# Mutating a nanobody against a Planctomycetaceae BON domain protein

Target, a BON domain protein from Planctomycetaceae: MELQKEARIVLAPNPEHQLIARIKRVLRSTGYDALSHIRVAVEQNVVRLEGQVPTYFLKQVAQTQVLSINEVRSVINNLVVEDGYVGHF

Starting nanobody (VHH), numbered sequentially along the chain: EVQLVESGGGVVQPGGSLRLSCAASGFTLGTYFMYWYRQAAGIERELIASINIGGSTDYADSVKGRFTISRDNSENTMYLQMNSLRAEDTGLYYCVKFVLLSPRRDVAGKVWGQGTLVTVSS

The predicted pose of the binder on its target:
Amino acid sequence: MELQKEARIVLAPNPEHQLIARIKRVLRSTGYDALSHIRVAVEQNVVRLEGQVPTYFLKQVAQTQVLSINEVRSVINNLVVEDGYVGHF
Amino acid sequence: EVQLVESGGGVVQPGGSLRLSCAASGFTLGTYFMYWYRQAAGIERELIASINIGGSTDYADSVKGRFTISRDNSENTMYLQMNSLRAEDTGLYYCVKFVLLSPRRDVAGKVWGQGTLVTVSS
Repeated sequence: MELQKEARIVLAPNPEHQLIARIKRVLRSTGYDALSHIRVAVEQNVVRLEGQVPTYFLKQVAQTQVLSINEVRSVINNLVVEDGYVGHF
Repeated sequence: EVQLVESGGGVVQPGGSLRLSCAASGFTLGTYFMYWYRQAAGIERELIASINIGGSTDYADSVKGRFTISRDNSENTMYLQMNSLRAEDTGLYYCVKFVLLSPRRDVAGKVWGQGTLVTVSS
């Protein structure tokens, strides 16, 4: 078992975990509740966003806010706009 | 072809002012979120100002109250007015546009200008 490897991970914060935390904080700071539940993955400073949002506006807000972070190289925006809104125009 | 060309950098004394320009070509600047970043020697690039399509602005704490981002849509140009300059403001200043890298897959990235150098020195 690689106990030293696991201890190093706990004691030396993973840069990707730090970036994920910063992304989630940025998304929370928008004030839009729908953006607080987005799944975030990071690999080599490329950010993937997954989940659902109610509007194309919020899909764009998420992308823009995340891409504004210096360490973020690019954003893969896999957010799905909730396409079940019917009835009320 | 999307191009961003920064200008207006130079040498200025502490307490002085400079106005940076970002001339855009290949797209209409006023229809996009636009950004200013800076990079001092030995430090990572820092987002310092942004302006959205509706004209709302946001600033890093380090420049708030001293720097003002604006744009002139008739000239397709964004500006950064820098007042009360300090030695710590020395660095390369970049304007940035976000772009779609693969529209079919919703991949977005950044296009950077080449930068303009600001030196605050007594």

All structures and outcomes here were computed rather than measured, so every effect on binding should be read as a prediction.

## The CDR3 loop

The first mutant, G109E/K110R, ranked lower than the starting design. It replaced a flexible CDR3 glycine with an acidic residue and exchanged the neighbouring lysine for a bulkier arginine. Neither nanobody could be placed reliably on the target, so no contact explained the difference, and the starting design remained the current lead.

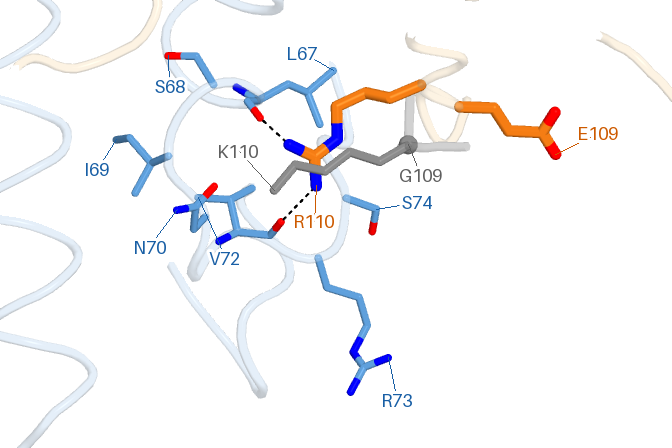
G109E/K110R near target Leu67, Asn70 and Arg73, with old side chains in gray, new ones in orange and target residues in blue. These views use one predicted model apiece and draw its polar contacts as dashes; the text follows the consensus of the predictions, so the two can differ.

R105V, also in CDR3, had a negative predicted effect. A long, positively charged side chain gave way to a short, branched hydrophobic one. The binding mode stayed uncertain, leaving no structural explanation.

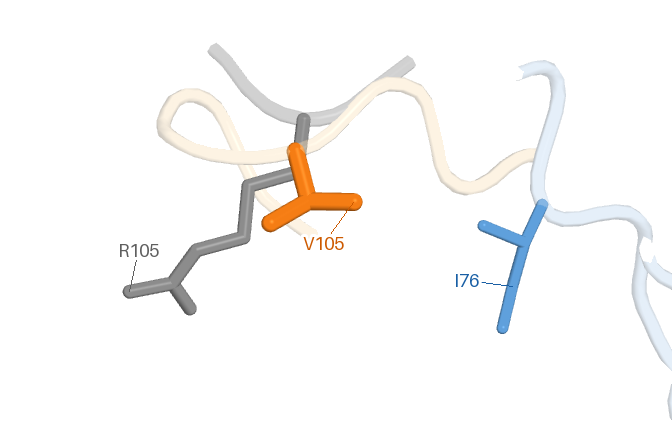
R105V beside target Ile76.

F98M/L101Y scored below the starting design. It traded an aromatic ring for flexible methionine at one CDR3 position and introduced a ring at another. Again the models gave no dependable arrangement of the two proteins, and neither mutation was kept.

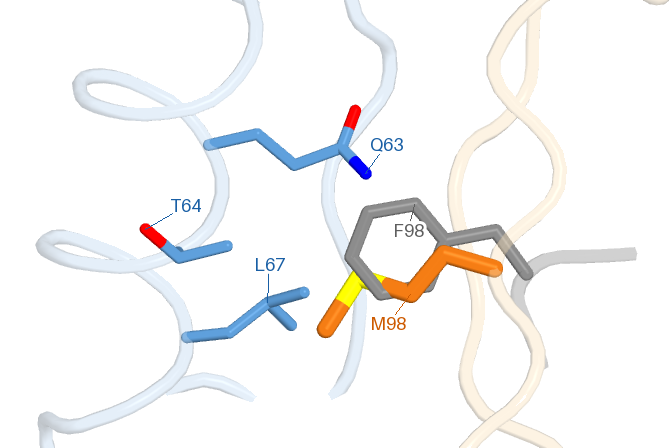
F98M near target Gln63, Thr64 and Leu67, with the old binder laid onto the new pose.

## The three CDRs, the target helix and the target strand

F33P/D106N, pairing a CDR1 mutation with one in CDR3, ranked far higher than the starting design and became the current lead. The nanobody now adopted a well-defined pose. Its Asn106 lay against Asn77 in a target strand, and the two backbones formed a hydrogen bond, while Pro33 made no consistent contact with the target. Proline may have restricted CDR1 to a useful shape, and removing the charge at position 106 may also have helped, but this mutant could not separate the two.

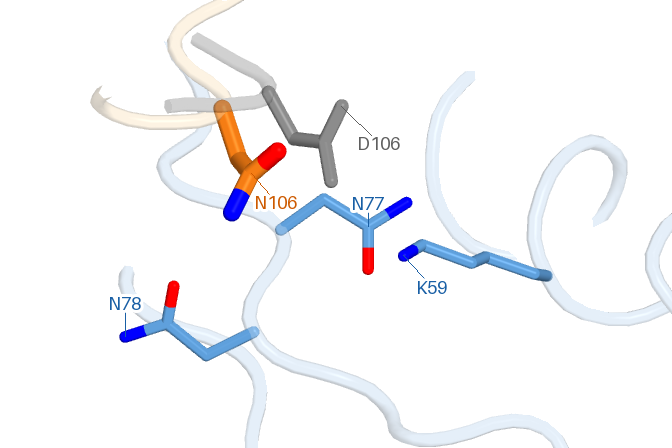
D106N with target Lys59, Asn77 and Asn78.

With Y35R/I53W, predicted affinity increased over the current lead. In CDR1, Tyr35 had only grazed target Thr64, whereas Arg35 hydrogen-bonded to Gln65 and Ser68 on the target helix. In CDR2, Ile53 had made no lasting contact, whereas Trp53 rested on target Gln60. The binder's Pro33 also settled against target Thr64.

Arginine offers hydrogen-bond donors at the end of a long arm, and tryptophan offers a broad face that can cover the carbon atoms of polar side chains. Both plausibly suited this largely polar stretch of helix, and they were carried forward together.

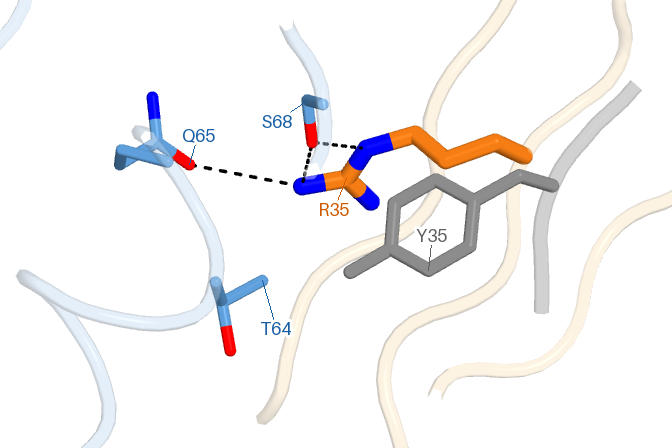
Y35R with target Thr64, Gln65 and Ser68.

R35Y/W53N scored far below the current lead. The restored Tyr35 lost the hydrogen bonds to target Gln65 and Ser68 and merely brushed Thr64. Asn53 did not take over tryptophan's contact with target Gln60, and the binder's Pro33 came away from the helix. The hold on that helix therefore seemed to depend on one or both of the replaced residues.

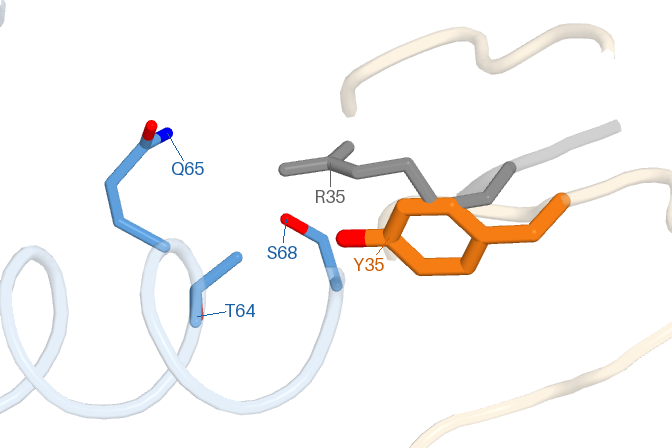
R35Y beside target Thr64, Gln65 and Ser68.

The single reversion N106D underperformed the current lead in silico. Asp106 kept the backbone hydrogen bond and packing with target Asn77 and added a salt bridge to target Lys59, while the binder's Val107 gained packing on target Ile76. These contacts did not explain the decline. One possibility is that stripping water from the carboxylate cost more than the salt bridge returned. Asn106 was retained, a reminder that additional contacts need not make a better design.

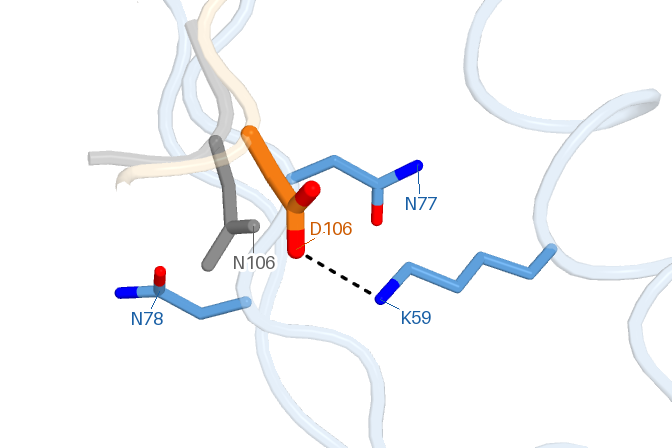
N106D near target Lys59, Asn77 and Asn78.

For P33F/R35Y, the predicted effect was strongly negative. Restoring both original CDR1 residues removed the proline that lay on target Thr64 and the arginine that bonded to target Gln65 and Ser68, and the complex no longer had a reliable pose. The binder's Trp53 and Asn106 were still present, so they were apparently insufficient to position it with the original CDR1.

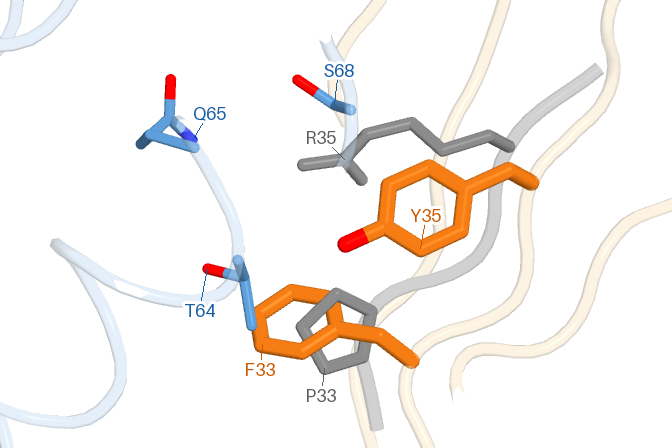
P33F/R35Y with target Thr64, Gln65 and Ser68.

W53Y/N106V ranked far lower than the current lead. Tyr53 only skimmed target Gln60 and Thr64, where tryptophan had packed against Gln60. Val106 preserved the contacts with target Asn77, and its neighbour Val107 gained packing on target Ile76. The visible loss was thus in CDR2, suggesting that a smaller aromatic ring could not replace the indole, although Val106 may have shared the responsibility.

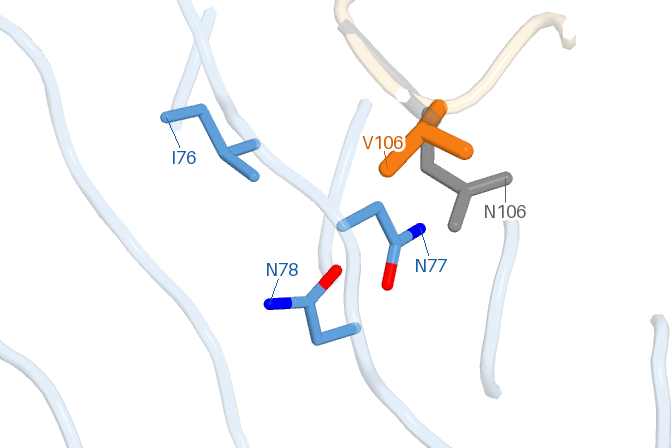
N106V alongside target Ile76, Asn77 and Asn78.

W53S/L100I decreased predicted affinity. The short Ser53 gave up the contact with target Gln60. In CDR3, Ile100 lightly touched target Gln63, where Leu100 had had no regular partner. Losing the large ring was a likely cause, but the paired change left isoleucine's own effect unknown.

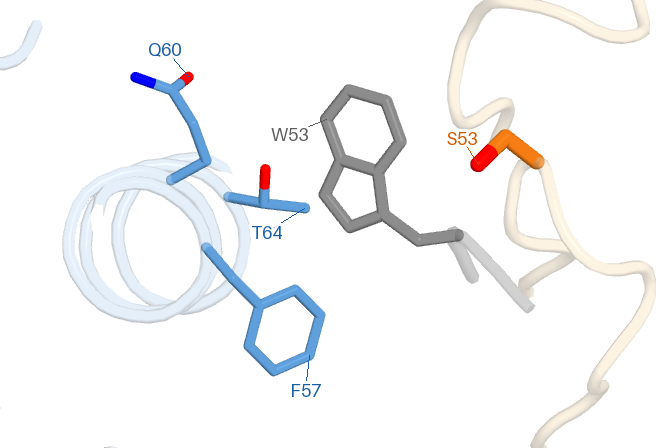
W53S with target Phe57, Gln60 and Thr64.

## Positions in CDR1 and CDR2

Y32H outperformed the current lead in silico. Neither tyrosine nor histidine at this CDR1 position made a persistent contact with the target, so direct interactions did not account for the gain. An indirect effect on the loop, next to the binder's Pro33, was conceivable. His32 joined Pro33, Arg35, Trp53 and Asn106 in the current lead.

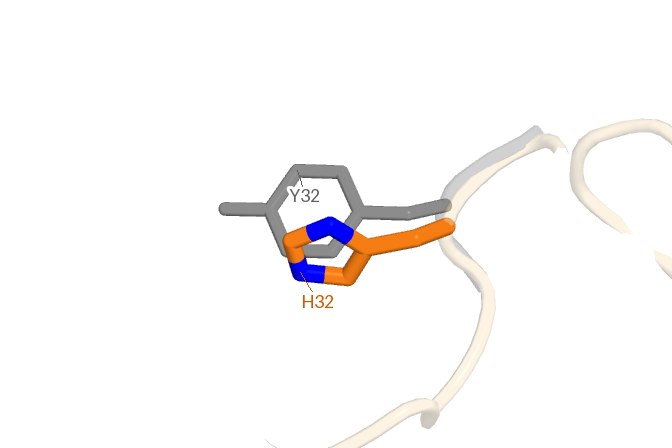
Y32H, with no target residue close enough to be drawn.

W53V scored far below this new lead, in which Trp53 lay across target Gln60, Val61 and Thr64. Valine held none of those contacts. The binder also lost the packing of Pro33 on target Thr64 and a hydrogen bond from Lys110 to the backbone of target Asn70. This mutation isolated position 53 and suggested that hydrophobic character alone was not enough. Tryptophan's size and reach probably mattered, consistent with the weak or absent contacts of isoleucine, asparagine, tyrosine and serine there.

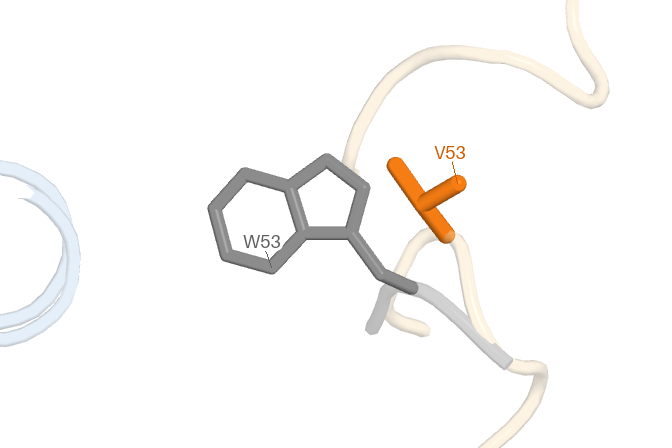
W53V, with the old binder laid onto the new pose and no target residue near enough to be drawn.

## CDR3 and CDR1 along the target strand, loop and helix

The CDR3 mutation V107Y had a negative predicted effect. Val107 had made only glancing contact with target Ser74, Val75 and Ile76, while tyrosine hydrogen-bonded to Ser74 and packed against both Ser74 and Ile76. However, the bond from the binder's Lys110 to the target Asn70 backbone disappeared. The larger side chain may have shifted CDR3, improving its local fit at the expense of a nearby interaction.

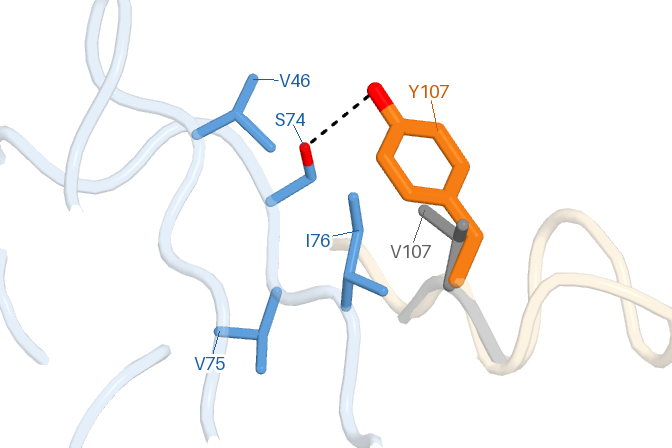
V107Y with target Val46, Ser74, Val75 and Ile76.

With R35D/G109D, predicted affinity decreased sharply. In the current lead, Arg35 hydrogen-bonded to target Ser68, and Gly109 sat just within reach of target Leu67, Arg73 and Ser74. The mutant could not be positioned with confidence. Aspartate lacks arginine's length and donor groups, and it may also have crowded the space that glycine occupied, so either mutation could have been disruptive.

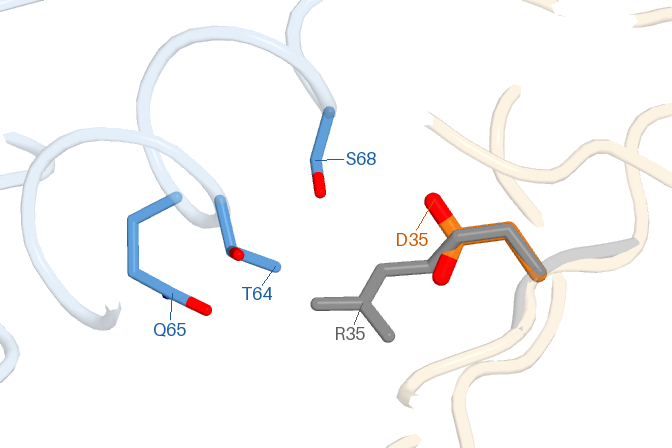
R35D near target Thr64, Gln65 and Ser68, with the mutant laid onto the earlier design's pose.

R35Y/K110M underperformed the current lead in silico by a wide margin, and it too lacked a trustworthy pose. Besides giving up arginine's bond to target Ser68, it removed a lysine that had lain against target Leu67 and hydrogen-bonded to the backbone of target Leu67, Ile69, Asn70 and Val72.

Where a helix ends and turns into a loop, exposed carbonyl oxygens make good partners for lysine's ammonium group. Methionine has a similar shape but cannot donate those bonds. The earlier R35Y/W53N mutant had kept a defined pose, hinting that Lys110 mattered here, though it was never mutated alone.

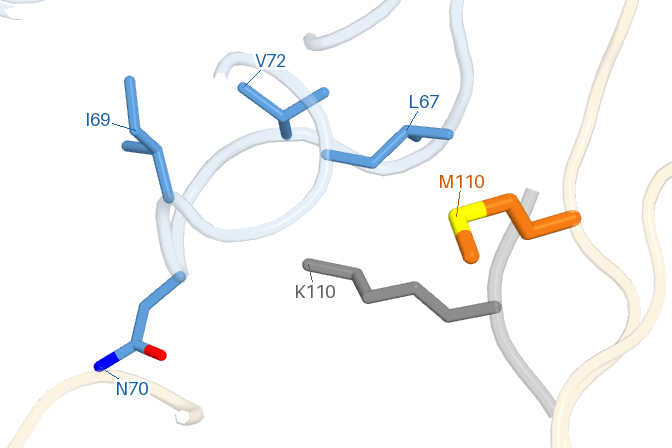
K110M with target Leu67, Ile69, Asn70 and Val72.

N106Y ranked lower than the current lead. Tyr106 kept the backbone hydrogen bond and packing with target Asn77, as aspartate and valine had, so the contacts offered no reason for the drop. A main-chain bond can survive many substitutions, and the preference for asparagine may have reflected its being compact, polar and uncharged.

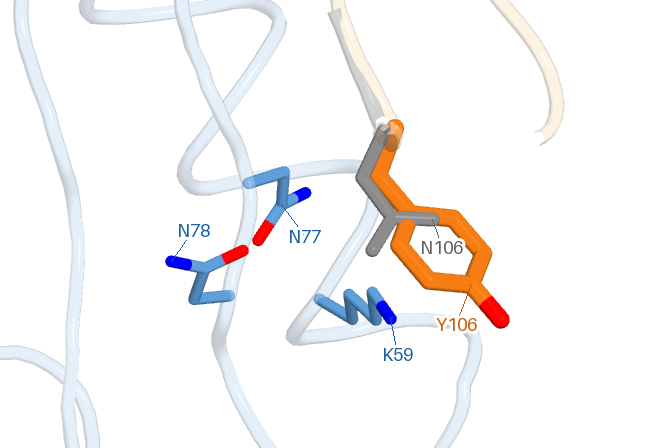
N106Y beside target Lys59, Asn77 and Asn78.

P33F, tested alone, scored far below the current lead. Phenylalanine packed on target Gln60 as well as Thr64, which had been proline's partner. Yet the binder's Trp53 lost its packing on those same residues, and its framework Tyr37 no longer lay against target Asn70. The ring appeared to compete with tryptophan for the helix surface, suggesting that part of proline's value lay in leaving room.

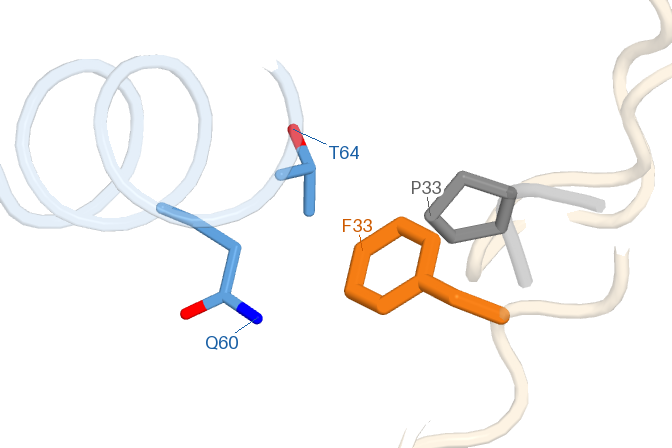
P33F with target Gln60 and Thr64.

## The interface as a whole

The best design carried Y32H/F33P/Y35R/I53W/D106N and ranked far higher than the starting nanobody.

Its sequence: EVQLVESGGGVVQPGGSLRLSCAASGFTLGTHPMRWYRQAAGIERELIASINWGGSTDYADSVKGRFTISRDNSENTMYLQMNSLRAEDTGLYYCVKFVLLSPRRNVAGKVWGQGTLVTVSS

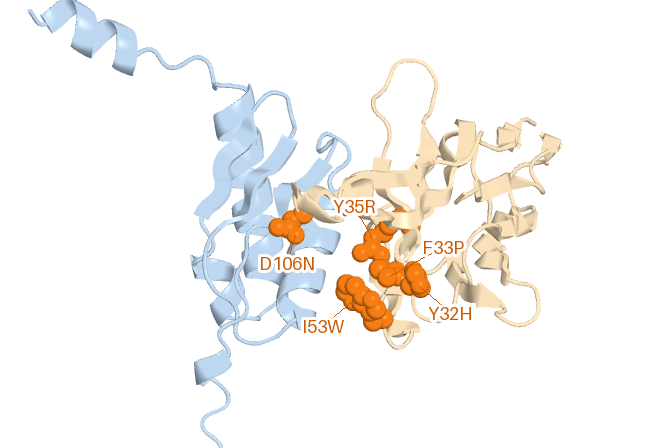
The final complex, with the target in pale blue, the binder in pale orange and side chains that differ from the start as orange spheres.

Along the target helix, the predictions favored a broad tryptophan at binder position 53, covering target Gln60, Val61 and Thr64, with a compact proline at 33 beside it. They favored a long hydrogen-bond donor at 35, with arginine reaching target Ser68, although that position was only ever changed in pairs. The binder's original Phe98 supplied aromatic packing on target Thr64, Leu67 and Ser68. Histidine was preferred to tyrosine at binder position 32 without any steady contact.

At the helix end and the following loop, the modelled interface used binder Lys110 to bond to the target backbone, and binder Tyr37 to bond to the target Ser68 backbone and lie against Asn70. Along the strand, binder Asn106 and Ala108 paired backbone to backbone with target Asn77 and Val75, and Ala108 also rested on target Gln63. Framework Glu44 remained close to the like-charged target Glu71, a possible repulsion that went untested.

The predictions disfavored smaller residues at binder position 53, phenylalanine at 33, aspartate or tyrosine at 106, tyrosine at 107, and the paired mutations that removed Arg35 or Lys110. Above all, they favored keeping the helix, loop and strand contacts together over gaining one new contact at a neighbour's expense.